# Designing a minibinder against an MCM7-like protein

The target is a metazoan protein resembling the DNA replication licensing factor MCM7, and the sequence used here may be a single domain of it.

Target sequence: MGYLCPLHAVEMALLRLADVVAKEYVNEAMRLMEMSKASLTEDETETRTVNPVDAIYGIIKELAGNASSVKLSDAQQRCLTKGFTPDQFDACLGEYEDLNVWQINSNRTTIIFVQ

The site is largely helical and combines hydrophobic side chains with acidic ones. The binder is an 80-residue minibinder built from four helices.

Starting binder: SLRRMVRALRAAIENYPSPEQMLVSFRRESKRDFAGFPRLLQFLKEIARRVNAGELGAEEVRRIYEEILRILERAAAASQ

Backbone model:
Amino acid sequence: MGYLCPLHAVEMALLRLADVVAKEYVNEAMRLMEMSKASLTEDETETRTVNPVDAIYGIIKELAGNASSVKLSDAQQRCLTKGFTPDQFDACLGEYEDLNVWQINSNRTTIIFVQ
Amino acid sequence: SLRRMVRALRAAIENYPSPEQMLVSFRRESKRDFAGFPRLLQFLKEIARRVNAGELGAEEVRRIYEEILRILERAAAASQ
């Protein structure tokens, strides 16, 4: 309370968040303001276009429809047809796997959506 | 920097229809900034898990992301 006025407002917002998520997970969000001193990093040369990696995810999700998996070759072919590169496709596979959105099987033939 | 995280999260919410795209875009565009907020990253991963399990809907996740955005905006303002 005596540290920062914005911190109090943040704490109130986190309590509202608990009603949405479940109270057992709120502790991580409430520690956001206590973990570190923020630092300003200037990054003025950013791209202004939507990242093609995320567009590729949308294409793959649409291809899968309601299925829990999709052939990697079919997904890649669809993305190449839409004008994306193999490197962009591979980046999508890795970034979404890193965050457990899907898993790629050991033979790298199937994209399996994590349920 | 908090300013980069604010910008990344705002863009993720505005630009993408699915929680999965919002999460991945936010993490990617925040680059090394998550090194100062490892608990936030774990919280966002748990949100994604609950979405995949059908425990959270798209509207609920969008509201969670909007509240996190307000938190980060206030923190960024306070650190000037």
């Amino acid at each position: 309370m005596g540290y920062l006025c914005p911190l109090h407002a943040v704490e109130m917002a986190l309590l509202r968040l608990a009603d949405v998520v479940a109270k057992e997970y709120v502790n991580e969000a409430m520690r956001l303001m206590e973990m570190s001193k923020a630092s300003l990093t200037e990054d003025e040369t950013e791209t202004r276009t939507v990242n093609p990696v995320d567009a590729i995810y949308g294409i793959i999700k649409e291809l899968a429809g309601n299925a829990s998996s999709v052939k990697l070759s079919d997904a890649q072919q669809r993305c190449l047809t839409k004008g994306f590169t193999p490197d962009q496709f591979d980046a999508c596979l890795g970034e979404y796997e890193d965050l457990n959105v899907w898993q790629i099987n050991s033979n790298r033939t199937t994209i399996i959506f994590v349920q | 920097s908090l300013r980069r995280m604010v910008r990344a999260l705002r863009a993720a919410i505005e630009n993408y229809p699915s929680p999965e795209q919002m999460l991945v875009s936010f993490r990617r565009e925040s680059k090394r900034d998550f090194a100062g907020f490892p608990r936030l990253l774990q919280f966002l991963k748990e949100i994604a898990r609950r979405v995949n399990a059908g425990e959270l809907g798209a509207e609920e996740v969008r509201r969670i992301y909007e509240e996190i955005l307000r938190i980060l905006e206030r923190a960024a303002a306070a650190s000037q």

All structures and all gains or losses in binding come from a computer model's assessment of predicted interfaces, and none is measured.

At the start, binder helix 2 lies against target D54, Y57, E95, Y96 and L99. Binder helix 3 reaches target L17, V21 and L99, and helix 4 meets target V10. Each mutant is compared with the incumbent, the best design up to that point.

## Q21->E and F43->L

With Q21->E and F43->L, predicted affinity decreases sharply. In the incumbent, binder Q21 hydrogen-bonds to the backbone of target D54 and rests against Y57, while binder F43 lies on target L17, V21 and A29. The mutant cannot be placed reliably. Glutamate would bring negative charge near an aspartate, and leucine offers less surface than phenylalanine, so either could be responsible.

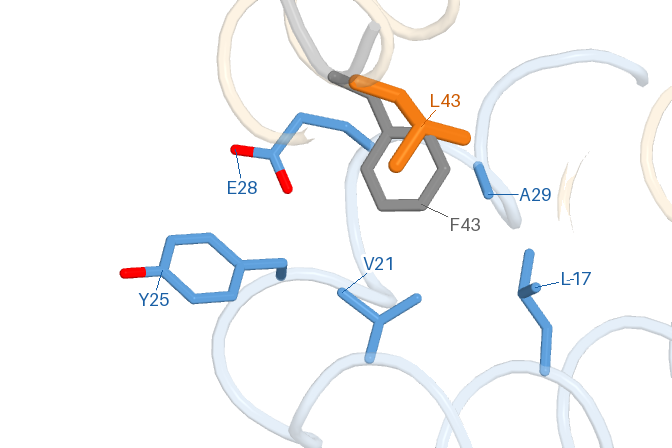
F43->L overlaid on the incumbent's pose near target L17, V21 and A29, with the old side chain gray, the new one orange and target residues blue. Each close-up shows one of several predicted models, with close polar atoms joined by dashes; a bond that most other predictions lack is treated as absent in the text.

## R3->A and L40->I

Predicted affinity decreases with R3->A and L40->I. Binder position 3, in helix 1, has no lasting target contact in either form. In helix 3, binder I40 meets target V10 and L14, which the leucine did not steadily do. The pose shifts, and binder E67 reaches target L17. These added contacts do not explain the loss.

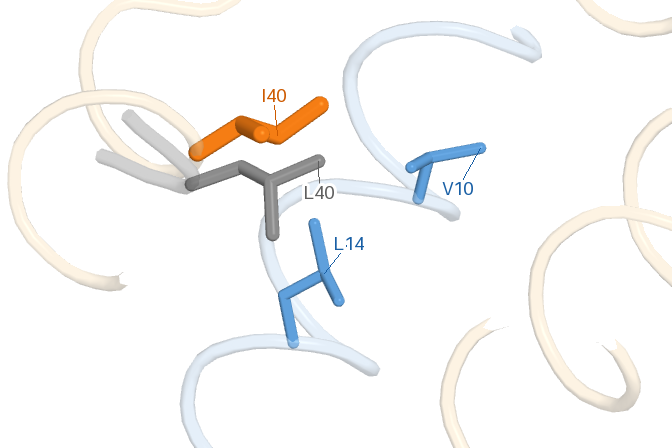
L40->I near target V10 and L14, with the old binder overlaid on the new pose.

## E60->Q and I64->L

The pair E60->Q and I64->L also decreases predicted affinity. Both lie in binder helix 4, where E60 has no regular target partner and I64 just grazes target L17 and V21. The mutant's position on the target is uncertain, so the cause remains open.

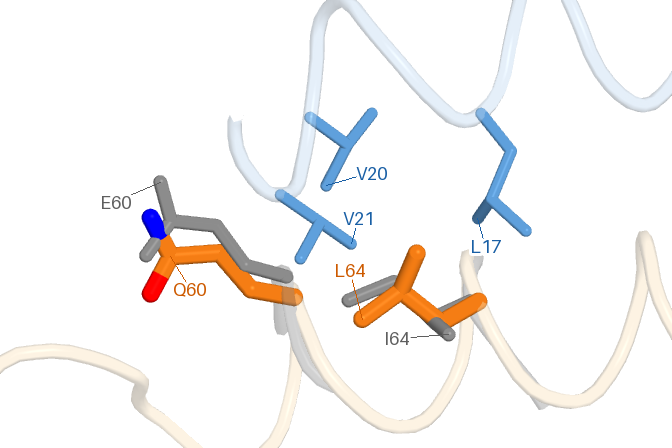
I64->L and E60->Q overlaid on the incumbent's pose, with target L17, V20 and V21.

## F37->M and E66->R

For F37->M with E66->R, predicted affinity increases greatly. Binder F37, in a loop, had no stable target contact, whereas M37 settles against target L7 and V10. Flexible methionine may fit this hydrophobic patch better than a rigid ring. Binder position 66 remains without a steady partner, although its charge reverses.

The pose also shifts. Binder L40 gains a backbone hydrogen bond to target E11, binder E67 meets target L17, and binder N52 moves its hydrogen bond from the backbone of target V114 to that of N100. Neither change can take sole credit, and both enter the new incumbent.

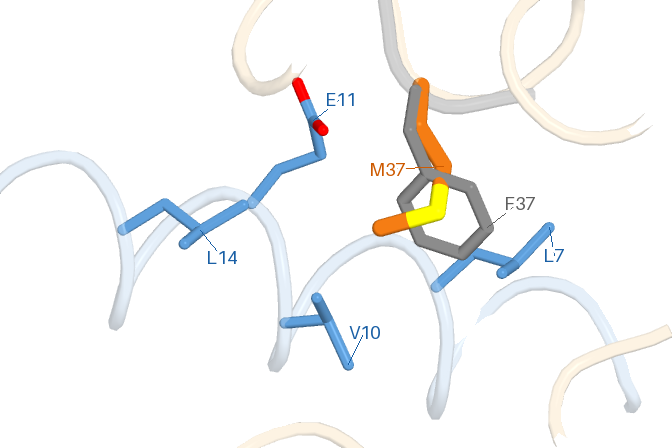
F37->M near target L7, V10, E11 and L14, with the old binder overlaid on the new pose.

## L23->I and E67->I

Combining L23->I with E67->I brings a large decrease in predicted affinity. Binder position 23, in helix 2, only brushes target L99 before and after. Binder I67 keeps the contact with target L17 and adds A29. Elsewhere, binder R28 loses target V53, and binder R50 loses its hydrogen bond to the backbone of target V21. Those losses may outweigh the added hydrophobic contact.

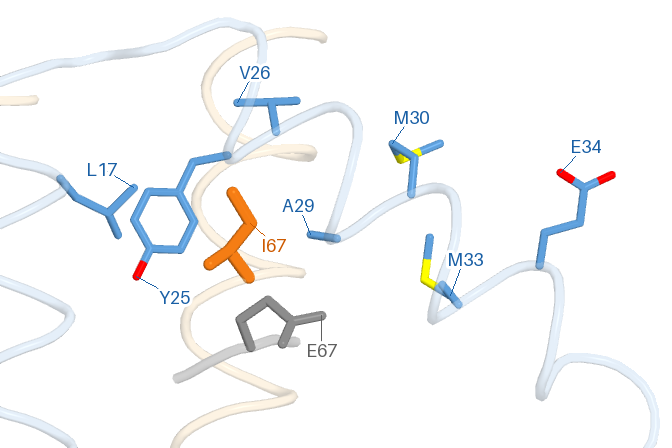
E67->I with target L17, A29 and neighboring residues.

## E14->R and L72->F

Predicted affinity increases with E14->R and L72->F. Binder E14, in helix 1, had only marginal contact with target R48. The arginine forms a salt bridge with target E46 and lies against R48, despite their like charges. In helix 4, binder F72 meets target V10 as the leucine did, but with a larger side chain. Binder R39 also gains a salt bridge to target E11, while backbone hydrogen bonds to that residue disappear. Either change could help, and both are carried forward.

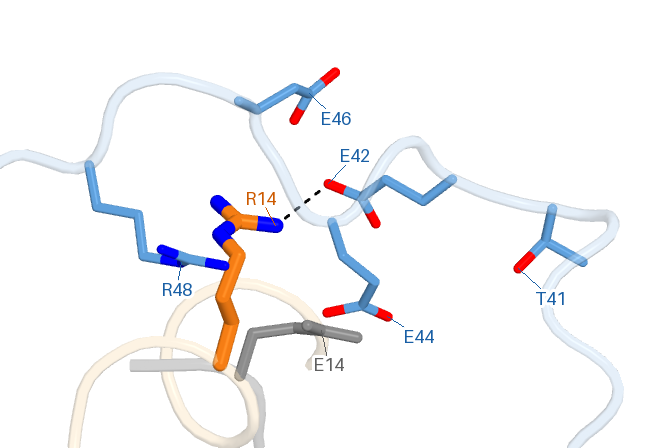
E14->R beside target E46 and R48.

## V24->T and I71->L

The mutant carrying V24->T and I71->L shows a steep decrease in predicted affinity. In the incumbent, binder V24 sits against target E95, Y96 and L99, and binder I71 against target V10 and A13. No dependable pose emerges for the mutant. Threonine would put a hydroxyl in a largely nonpolar spot, and leucine branches differently from isoleucine, so either might spoil a close fit.

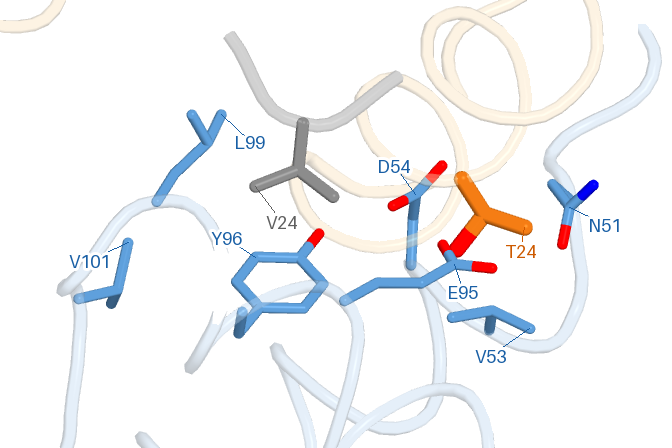
V24->T overlaid on the incumbent's pose, near target E95, Y96 and L99.

## Q21->N

On its own, Q21->N decreases predicted affinity greatly and leaves the binding geometry unresolved. Asparagine keeps the amide but is one methylene shorter. Binder Q21 may therefore need its full length to reach the backbone of target D54 while lying against Y57.

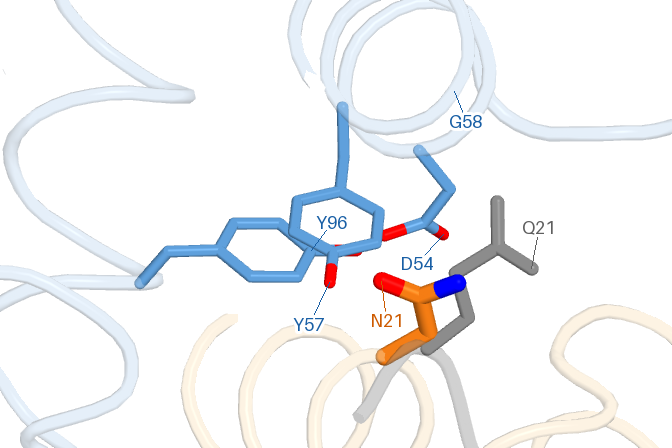
Q21->N overlaid on the incumbent's pose, near target D54 and Y57.

## Q21->R and R66->M

Predicted affinity decreases steeply under Q21->R and R66->M. Binder R21 touches target D54 and Y57 but lacks the backbone hydrogen bond, and it forms no salt bridge with the aspartate. Binder R66, which by now pairs with target E34, becomes a methionine resting on target L40. Each change gives up a polar interaction, and either loss could be costly.

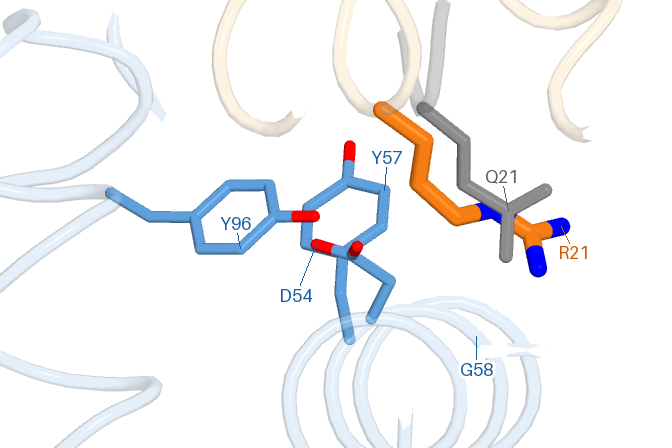
Q21->R beside target D54 and Y57.

## A48->M

The single change A48->M increases predicted affinity. In binder helix 3, the alanine hardly reaches target L99, while methionine extends over both L99 and V101. The longer side chain probably covers hydrophobic surface that was left underused. The gain comes even though binder R14 and N15 lose their close contact with target R48, and binder R63 with target E34. This mutant becomes the incumbent.

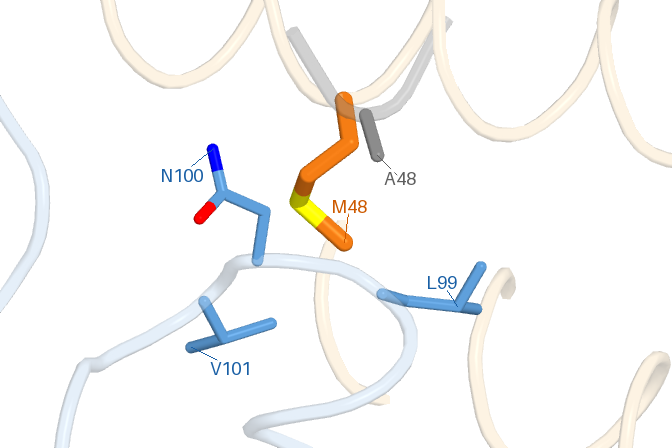
A48->M with target L99, N100 and V101.

## R28->H and I71->V

Together, R28->H and I71->V cause a large decrease in predicted affinity. Binder R28, in helix 2, forms salt bridges with target D54 and E95 and touches N51 and V53. Histidine is shorter and mostly uncharged, so it is unlikely to do the same. Valine trims the binder side chain facing target V10 and A13. The mutant has no trustworthy pose, and the two effects cannot be separated.

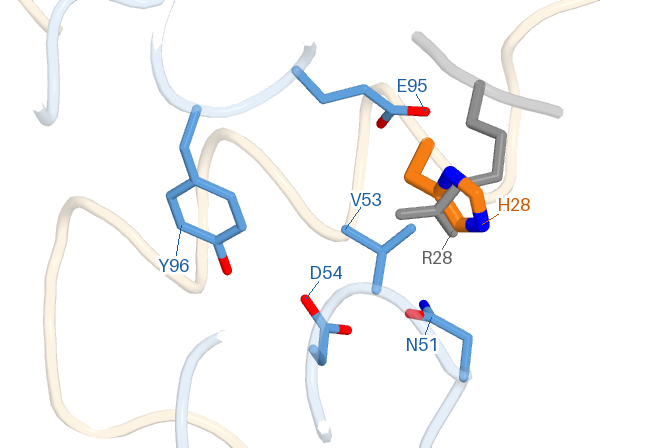
R28->H near target D54, E95, N51 and V53.

## L41->R and E67->R

With L41->R and E67->R, predicted affinity decreases markedly. Binder position 41, in helix 3, loses its faint contact with target L99. Binder R67 retains target L17 and adds M33, while binder K45 leaves target L99. The contacts do not account well for so large a drop. Both mutants that replace binder E67 fare poorly, but each carries a second change.

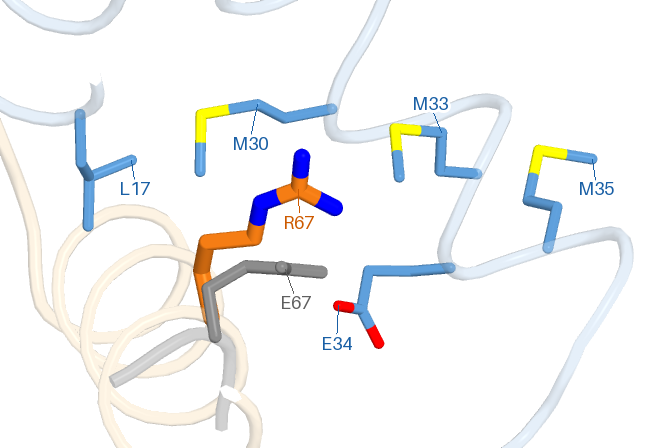
E67->R with target L17, M33 and their neighbors.

## F43->L

Tested alone, F43->L leaves predicted affinity about the same, and the incumbent stays. Binder L43 keeps target L17, A18 and V21 but loses L14. New contacts, including binder I47 with target V21, may compensate. The aromatic ring thus appears dispensable. This points toward Q21->E as the problem in the first mutant, although the binder has changed since then.

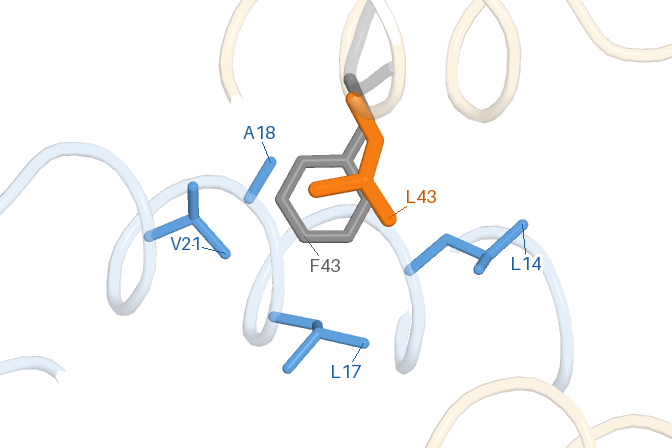
F43->L among target L14, L17, A18 and V21.

## Q21->H and R70->H

A large decrease in predicted affinity follows Q21->H and R70->H. Binder H21 preserves the hydrogen bond to the backbone of target D54 and the contact with Y57. Binder position 70, in helix 4, has no consistent target contact in either form. The contacts leave this result unexplained, but keeping that hydrogen bond is evidently no guarantee of a good outcome.

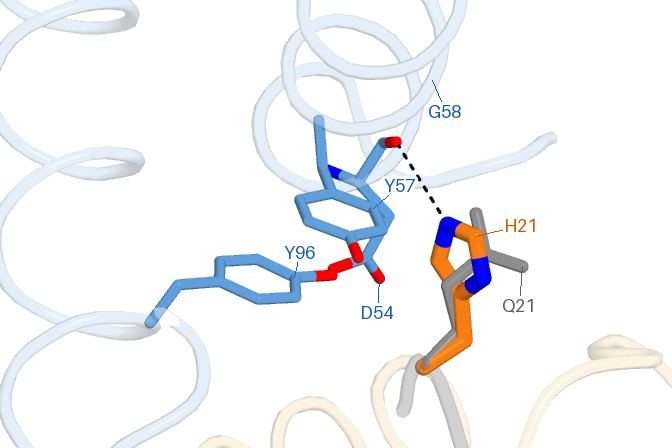
Q21->H beside target D54 and Y57.

## F72->L

The reversion F72->L decreases predicted affinity. Both binder side chains touch target V10, but the ring probably covers it better. Binder M48 also loses target L99, and binder R63 comes near the like-charged target R31. This isolated change suggests that phenylalanine contributed to the earlier gain alongside E14->R.

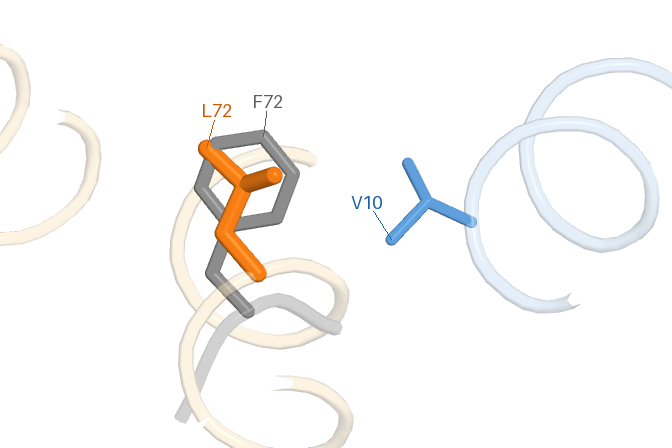
F72->L against target V10.

## R27->H

Predicted affinity is essentially unchanged by R27->H, so the incumbent remains. In binder helix 2, histidine keeps the contact with target L99 but gives up the salt bridge to D98. That ion pair seems to add little, perhaps because water competes for both charges.

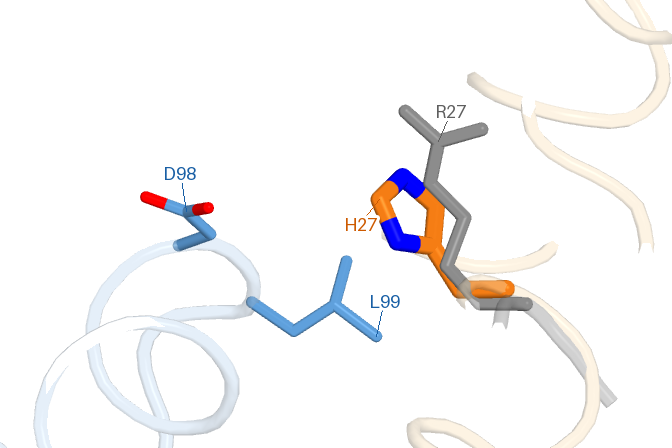
R27->H beside target D98 and L99.

## The final design

The best design carries E14->R, F37->M, A48->M, E66->R and L72->F. Its modelled interface is confident, and its predicted affinity is far above that of the starting binder.

Final binder: SLRRMVRALRAAIRNYPSPEQMLVSFRRESKRDFAGMPRLLQFLKEIMRRVNAGELGAEEVRRIYREILRIFERAAAASQ

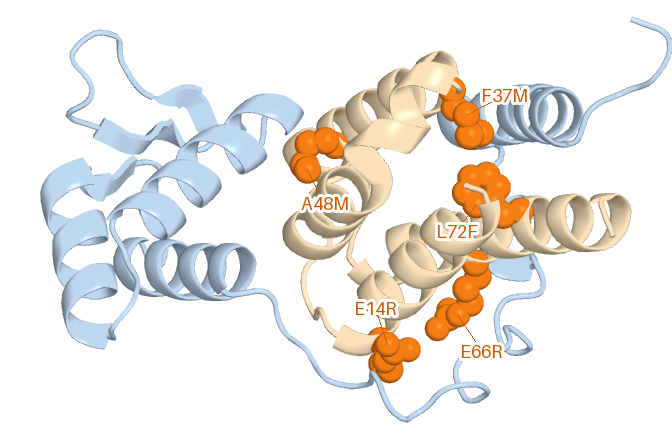
The final complex, with the target pale blue, the binder pale orange and side chains that differ from the start as orange spheres.

## What this target wants

The predictions favor covering two hydrophobic regions. On the target face running from L7 to V21, they favor methionine at binder 37, isoleucine at 71 and phenylalanine at 72, with either phenylalanine or leucine at 43. Around target L99, they favor valine at binder 24 and a long nonpolar side chain such as methionine at 48. The preferences at 48 and 72 rest on single changes, while those at 24, 37 and 71 come from pairs.

Near target D54, the predictions favor keeping binder Q21 for its backbone hydrogen bond and, less certainly, binder R28 for its salt bridges to target D54 and E95. Binder Y16 also hydrogen-bonds to target D54 but is never varied. The charge at binder 27 appears optional.

The predictions argue against shrinking binder 48 or 72, and most firmly against replacing binder Q21. Paired changes also counsel caution at binder V24, R28, E67 and I71, even where the substitution looks conservative or adds a contact.